# Side-chain changes in a minibinder against SdhE

The target surface considered here lay at the N-terminal end of FAD assembly factor SdhE from a Rhodospirillaceae bacterium. It was largely helical, with adjoining loops, and mixed hydrophobic side chains with arginines and other polar residues.

Target sequence: MPAPLDIRRRQVRFRCWHRGTREMDLLLGRFADEHLVDLTEEGLGQLEALLEAPDPQLYAWYSGREPVPATYDTFVMRLFKNFRFTPPQP

Starting minibinder, 87 residues: MELEREFKRFIEEFTKEVKELIEYLKRGDLDPYVIELVKLMLRYKGYYERRFRNLKGDLRELRELVREMREALEELMELYEEVKRAA

Predicted starting complex, target first:
């Protein structure tokens, strides 16, 4: 039982660190390194679903530039919005 | 160029491992973690191939691409070995 969840966490961590821009890699990767170990199976599913959204959309939700749709207004989204992140210099 | 050869070796390794996992799935064990790993590996193989094709002769960008791909492949191979042991 626990081994599949650990493999699933490792797959999600990989997705978080490999978004394709330095900014999003650091935002999502550091969030994952801070919170993934503590997520339940439900929380991990919420993060998996969130990661399917386009990164510009994720950032607009994170920054508060756009409201979070009800389908994404989950425990994990609230953790993500509260996560402190300083973008790297260009 | 040595960096270009290294890139191509990594792409060949991605392809080989994906084929092994697909053959595993064809034998009738539709492990959802193996399926998700195949999807993940194919996503990143395509991503790295597109970045390589889109280089504008910038050796700094090629060096960065190879570095990123090496790190990603190391992580994926660790994950692949865990998935294989669980299967």
């Amino acid at each position: 039982m626990p081994a599949p969840l650990d493999i699933r966490r490792r797959q999600v961590r990989f997705r978080c660190w490999h978004r394709g821009t330095r900014e999003m890699d650091l935002l999502l990767g550091r969030f994952a390194d801070e919170h993934l170990v503590d997520l339940t199976e439900e929380g991990l599913g919420q993060l998996e679903a969130l990661l399917e959204a386009p990164d510009p959309q994720l950032y607009a939700w994170y920054s508060g530039r756009e409201p979070v749709p009800a389908t994404y207004d989950t425990f994990v989204m609230r953790l993500f919005k509260n996560f402190r992140f300083t973008p790297p210099q260009p | 160029m040595e960096l270009e050869r290294e890139f191509k070796r990594f792409i060949e390794e991605f392809t080989k491992e994906v084929k092994e996992l697909i053959e595993y799935l064809k034998r009738g064990d539709l492990d959802p973690y193996v399926i998700e790993l195949v999807k993940l590996m194919l996503r990143y193989k395509g991503y790295y191939e597109r970045r390589f094709r889109n280089l504008k002769g910038d050796l700094r960008e090629l060096r960065e691409l190879v570095r990123e791909m090496r790190e990603a492949l190391e992580e994926l191979m660790e994950l692949y070995e865990e998935v294989k042991r669980a299967a």

All structures and outcomes were computed, not measured, and real binding may differ. Each variant was made from, and compared with, the best design so far. Residues belong to the binder unless marked as the target's.

## Helices 2 and 3 along the target's first helix

With A86H, predicted binding improved. The starting design had no reliably modelled position on the target, whereas H86, on helix 3, rested against target A3, P4 and I7. The larger ring probably supplied packing surface that alanine lacked. The change was carried forward.

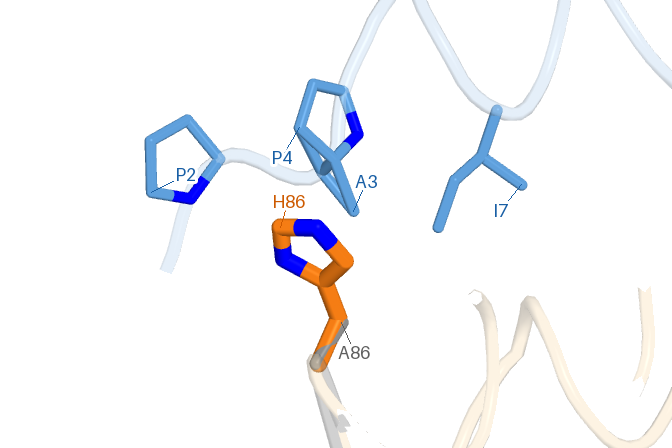
A86H beside target P2, A3, P4 and I7, with the old side chain in gray, the new one in orange and target residues in blue. The close-ups each come from a single predicted structure, whose polar contacts are dashed; a bond that most other predictions lack is treated as absent in the text.

When the binder carried L37K and E75S, its predicted affinity fell sharply. L37 had only grazed target Q11, while E75 had lain against target F14 and H18. The variant could not be placed with confidence and was discarded. Either the new charge or the shorter serine could have been responsible.

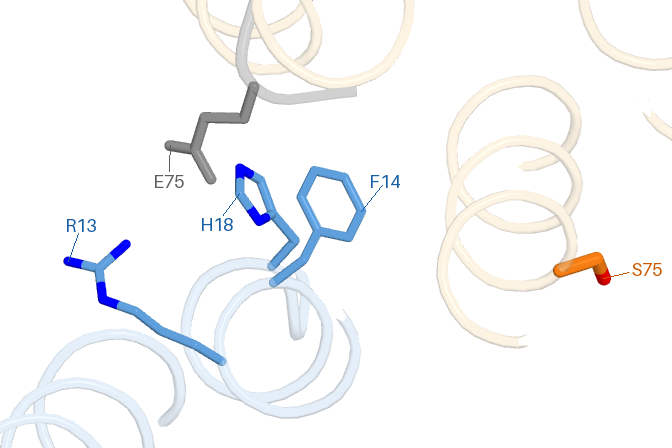
E75S near target R13, F14 and H18, with the variant overlaid on the earlier pose.

Once Y33L and E82Q were applied, modelled binding went up. Y33 had contacted target A3 and I7; L33 lay against target P4, I7 and R8, and its backbone hydrogen-bonded to target Q11. Q82 replaced a salt bridge to target R10 with a hydrogen bond and packed against target P2, I7 and R10. A closer fit at either position may explain the gain, and both changes were kept.

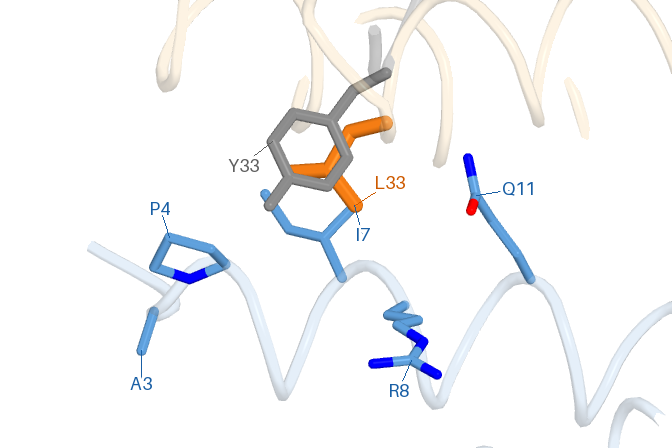
Y33L among target A3, P4, I7, R8 and Q11.

Q82E with V83N gave a much worse predicted binder, and the pair was dropped. No dependable pose remained to preserve the contacts of Q82 or the slight contact of V83 with target I7 and Q11. Because an earlier design had docked with E82, the polar, helix-disfavoring N83 may have contributed.

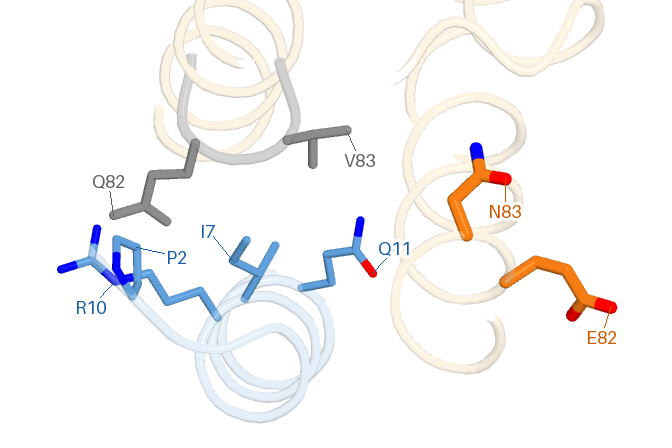
Q82E and V83N near target P2, I7, R10 and Q11, overlaid on the earlier pose.

The computed effect of A72L and Q82N was a large decrease in binding. A72 had sat against target F14 and Q82 had hydrogen-bonded to target R10, but the variant's placement was uncertain. Leucine may have crowded the aromatic ring, or asparagine fallen short of the arginine. Neither was retained.

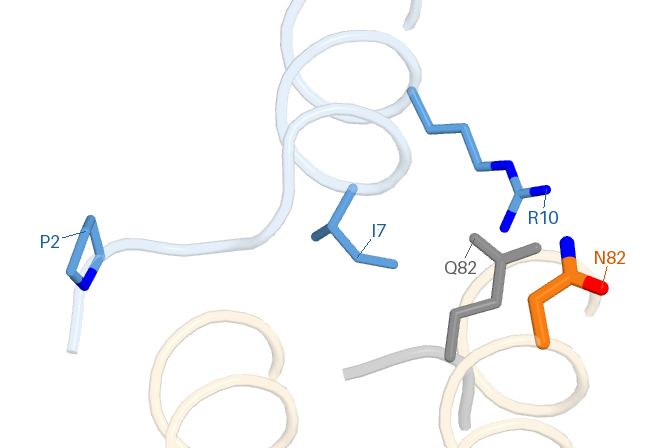
Q82N beside target P2, I7 and R10.

## The middle of helix 2

K16E and L40N were predicted to make the binder far more potent than the best design so far. Position 16, on helix 1, had no consistent target contact before or after. L40 had packed against target F14 and R15; N40 still met target F14 and hydrogen-bonded to both the side chain and backbone of target Q11, as suits a small amide.

Nearby, E36 gained a salt bridge to target R15, R43 packed against the same arginine, and the L37 backbone bonded to target Q11. Y44 lost its contacts with target H18, as did H86 with target I7. The new polar network was the likeliest explanation, although N40 was not tested alone. Both changes were carried forward.

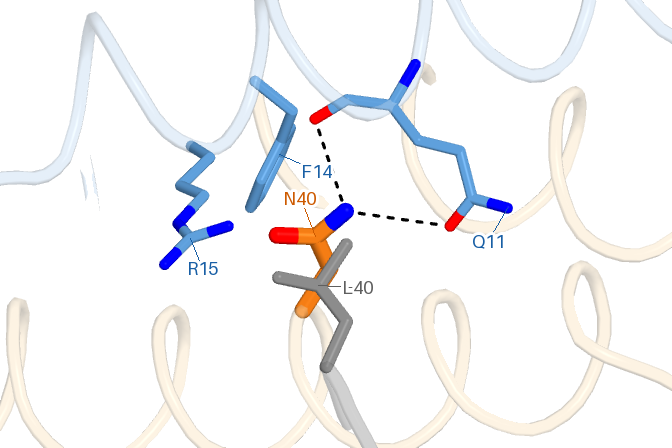
L40N beside target Q11, F14 and R15.

With E36R, predicted binding suffered greatly. E36 had rested on target Q11 and paired with target R15, and its replacement left no credible pose. Repulsion from this arginine-rich surface was a plausible cause, and glutamate stayed.

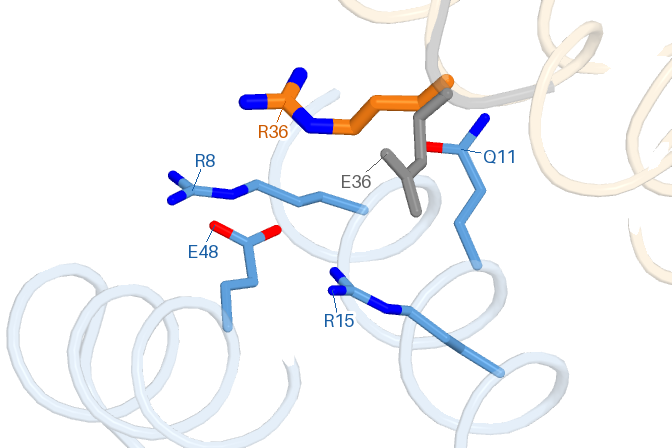
E36R with target R8, Q11, R15 and E48.

## Around the target's N-terminus

When the binder carried L79I and Q82L, its expected affinity held about steady. I79 contacted target R10 and Q11, as leucine had. L82 lacked the hydrogen bond but packed against target P2, I7 and R10, suggesting that nonpolar contact could substitute. Meanwhile, the E75 salt bridge moved from target R10 to target R13, H86 regained target I7, and L33 lost target R8. The pair was not adopted.

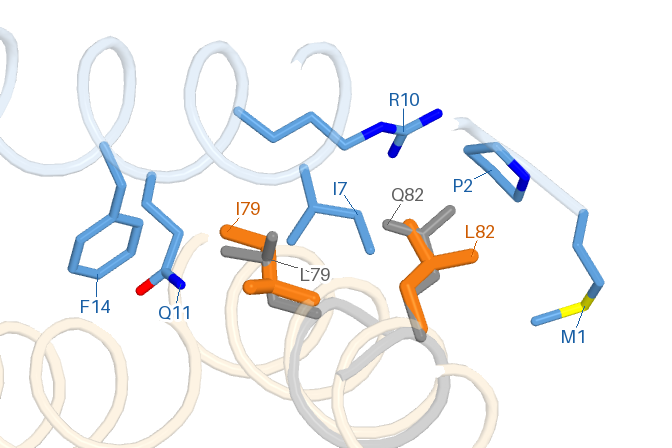
Q82L and L79I with target M1, P2, I7, R10, Q11 and F14.

Applying V34L and R85A raised modelled binding. Neither residue at position 34 made lasting contact with the target, and position 85 only brushed target M1 in both forms. The contacts did not explain the gain, though both new residues generally suit helices. Both were kept.

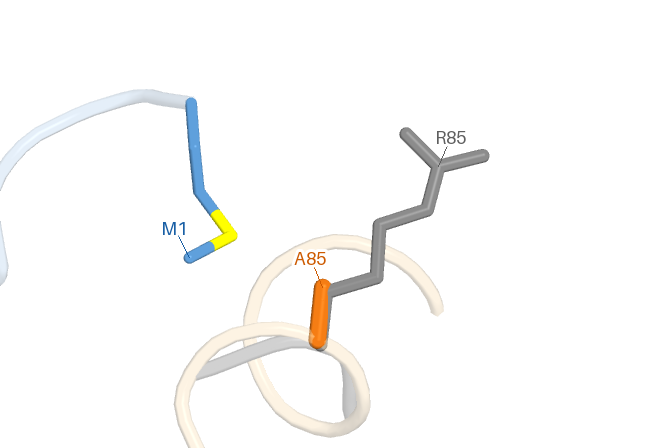
R85A beside target M1.

## The faces opposite target R10, Q11 and F14

L37M with R43N made a far worse binder in the prediction. The L37 backbone had bonded to target Q11, and R43 had packed against target R15 despite their like charges. The variant lacked a trustworthy pose, so any relief of repulsion was apparently outweighed. It was set aside.

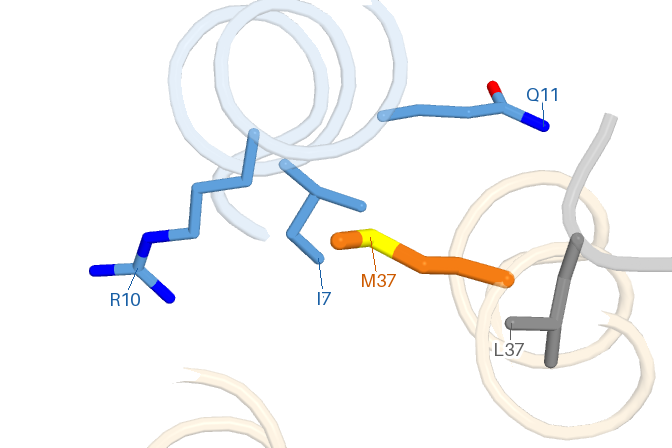
L37M near target I7, R10 and Q11.

For L33I and E36A, the computed result was a steep decrease in binding, with no settled pose. L33 had covered target P4, I7 and R8, while E36 lay against target Q11, by now without its salt bridge. Isoleucine's different branching or alanine's short reach may have spoiled this packing. Neither change was kept.

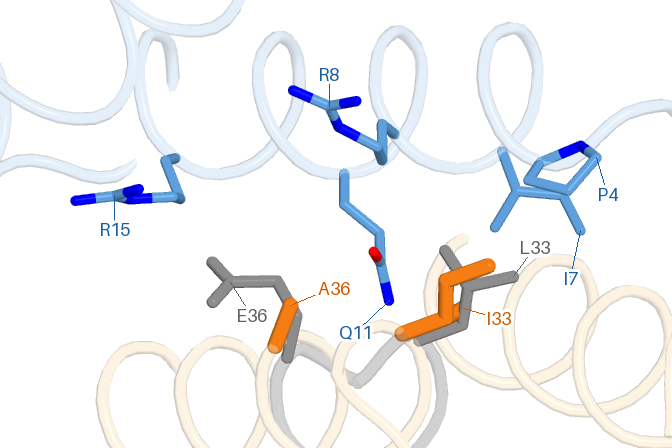
L33I and E36A with target P4, I7, R8, Q11 and R15.

E75H and E78N were expected to leave the binder much less potent. Both glutamates had formed salt bridges with target R10, and E75 had also touched target F14. The variant no longer docked convincingly, plausibly because the arginine lost both acidic partners, and the glutamates stayed.

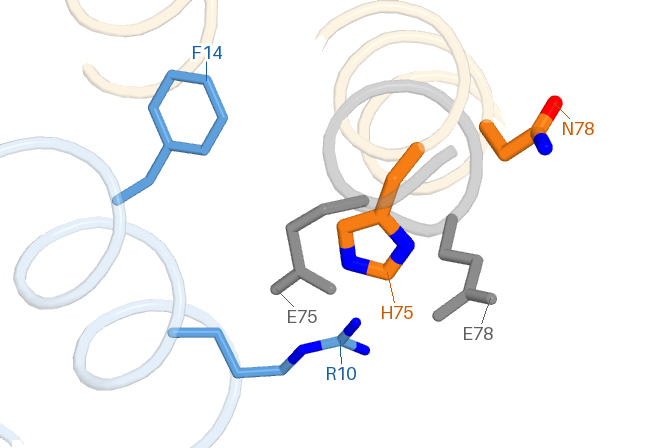
E75H and E78N near target R10 and F14, overlaid on the earlier pose.

With L37A and E78Q, predicted binding suffered badly and the pose became uncertain. Glutamine could not reproduce the salt bridge from E78 to target R10. Alanine could in principle keep the backbone bond to target Q11, but leucine's bulk may have supported the local structure. The pair was rejected without either effect being isolated.

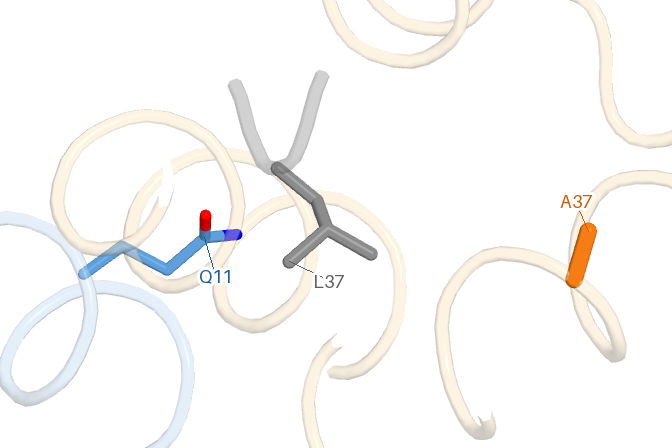
L37A near target Q11, overlaid on the earlier pose.

When the binder carried N40L and H86K, its modelled affinity dropped steeply and no reliable arrangement emerged. Leucine could not make the side-chain hydrogen bonds of N40 to target Q11, and lysine replaced the ring resting on target P4. Earlier designs had docked with L40, so that reversal might not account for the whole loss. Neither change was retained.

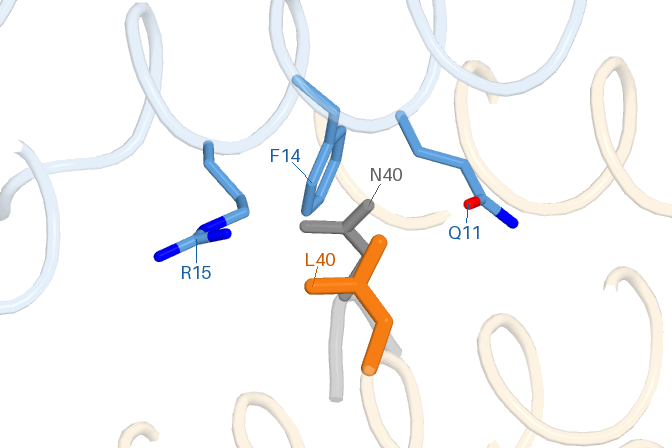
N40L beside target Q11, F14 and R15.

Once E78R and L79R were applied, predicted binding went down markedly, and the binder took a different pose. E78 had paired with target R10, and L79 had packed against target R10 and Q11. R78 found no stable partner, while R79 lay against target G20. The added positive charges probably disfavored the original placement beside the target arginine. The variant was discarded.

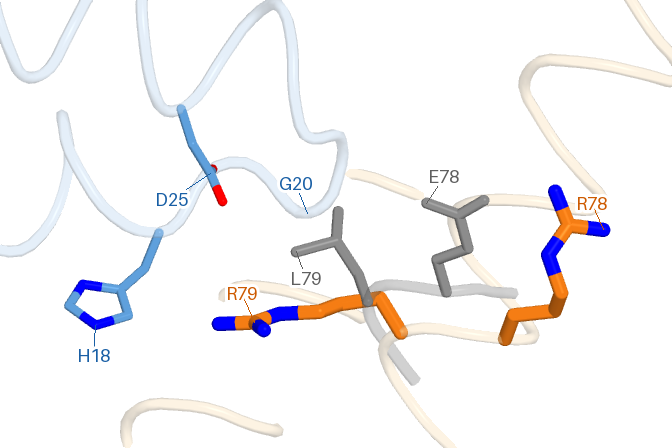
L79R and E78R with target H18, G20 and D25, the earlier binder overlaid on the variant's pose.

L37M with L79I produced a much poorer predicted binder and was also dropped. L37 had bonded to target Q11 and L79 had contacted target R10 and Q11, but the variant had no well-defined position. Since I79 had been tolerated alongside L82, methionine was the likelier cause, though it was never tested alone.

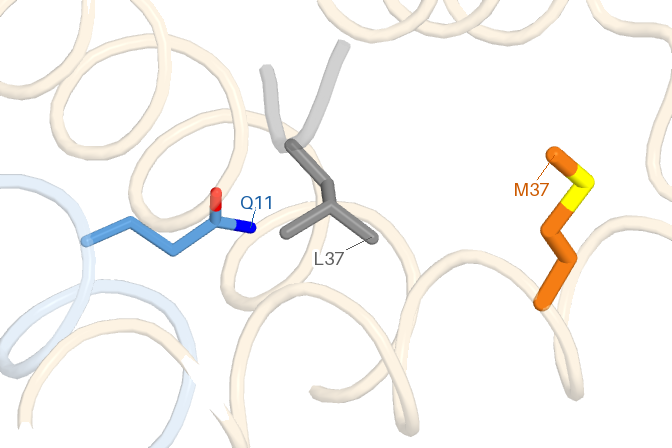
L37M near target Q11, overlaid on the earlier pose.

The computed effect of Q82A was a decrease in binding. A82 still touched target I7 but lost target P2 and the hydrogen bond to target R10. L33 also lost target R8, and E75 its salt bridge to target R10. This single change suggested that position 82 needed more reach than alanine offered, and glutamine remained.

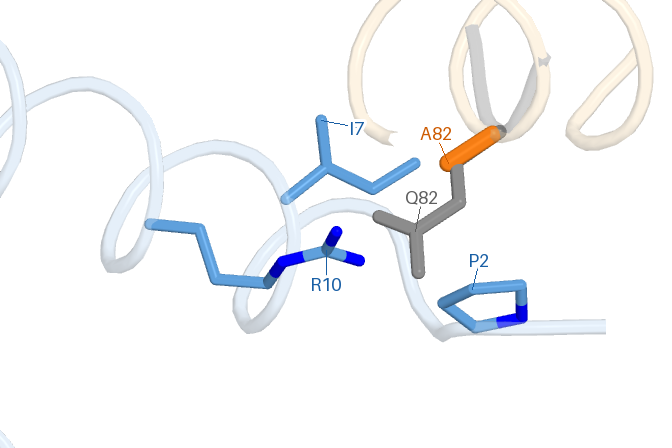
Q82A beside target P2, I7 and R10.

N40Y and L76M were predicted to render the binder far less potent, with no secure pose. Both original residues had contacted target F14, and N40 had bonded to target Q11. Tyrosine may have been too large for that polar site, or methionine may have fitted the target's ring less well. Neither was adopted.

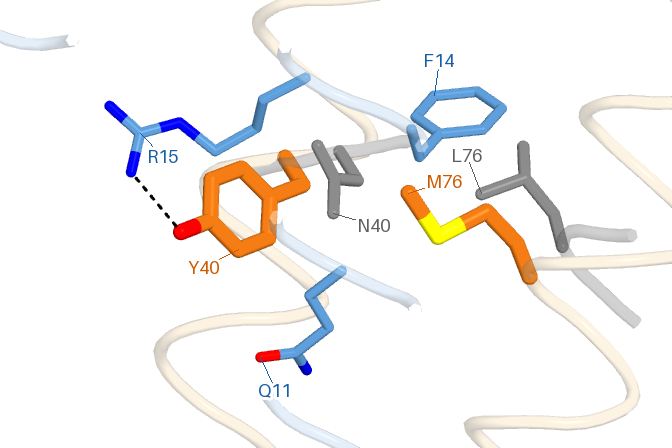
N40Y and L76M with target Q11, F14 and R15.

## The interface as a whole

The best design overall carried K16E, Y33L, V34L, L40N, E82Q, R85A and A86H. It had a confidently modelled interface and was predicted to bind far better than the starting design.

Final sequence: MELEREFKRFIEEFTEEVKELIEYLKRGDLDPLLIELVKNMLRYKGYYERRFRNLKGDLRELRELVREMREALEELMELYEQVKAHA

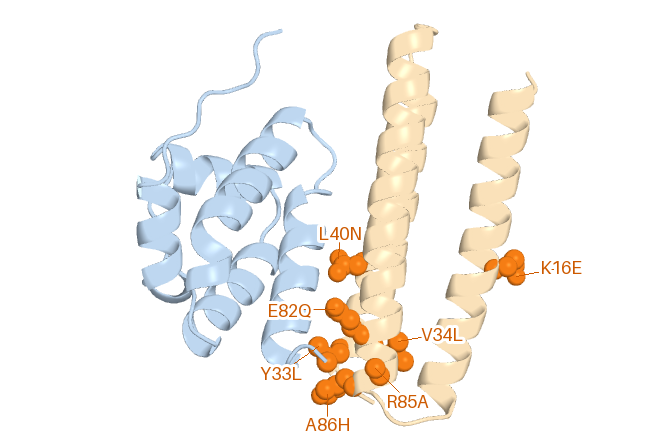
The final complex, with the target in pale blue, the binder in pale orange and side chains that differ from the start as orange spheres.

The predictions favored an interface built from two helices, although most individual preferences were inferred from paired changes. On helix 2, they favored leucine at 33 against target P4, I7 and R8, and a group around target Q11: glutamate at 36, leucine at 37 and a small hydrogen-bonding amide at 40. The unvaried aromatics extended this face, with Y44 on target F14 and Y47 on target H18, G20 and D25.

On helix 3, they favored acids at 75 and 78 for target R10, alanine at 72 and leucine at 76 around target F14, and a branched hydrophobic residue at 79. Position 82 fared best with an uncharged side chain as large as glutamine or leucine, and histidine at 86 covered target P4. The predictions argued against positive charge at 36 or at 78 and 79 together, removing the acids beside target R10, replacing L37, adding bulk at 40 and shortening the side chain at 82.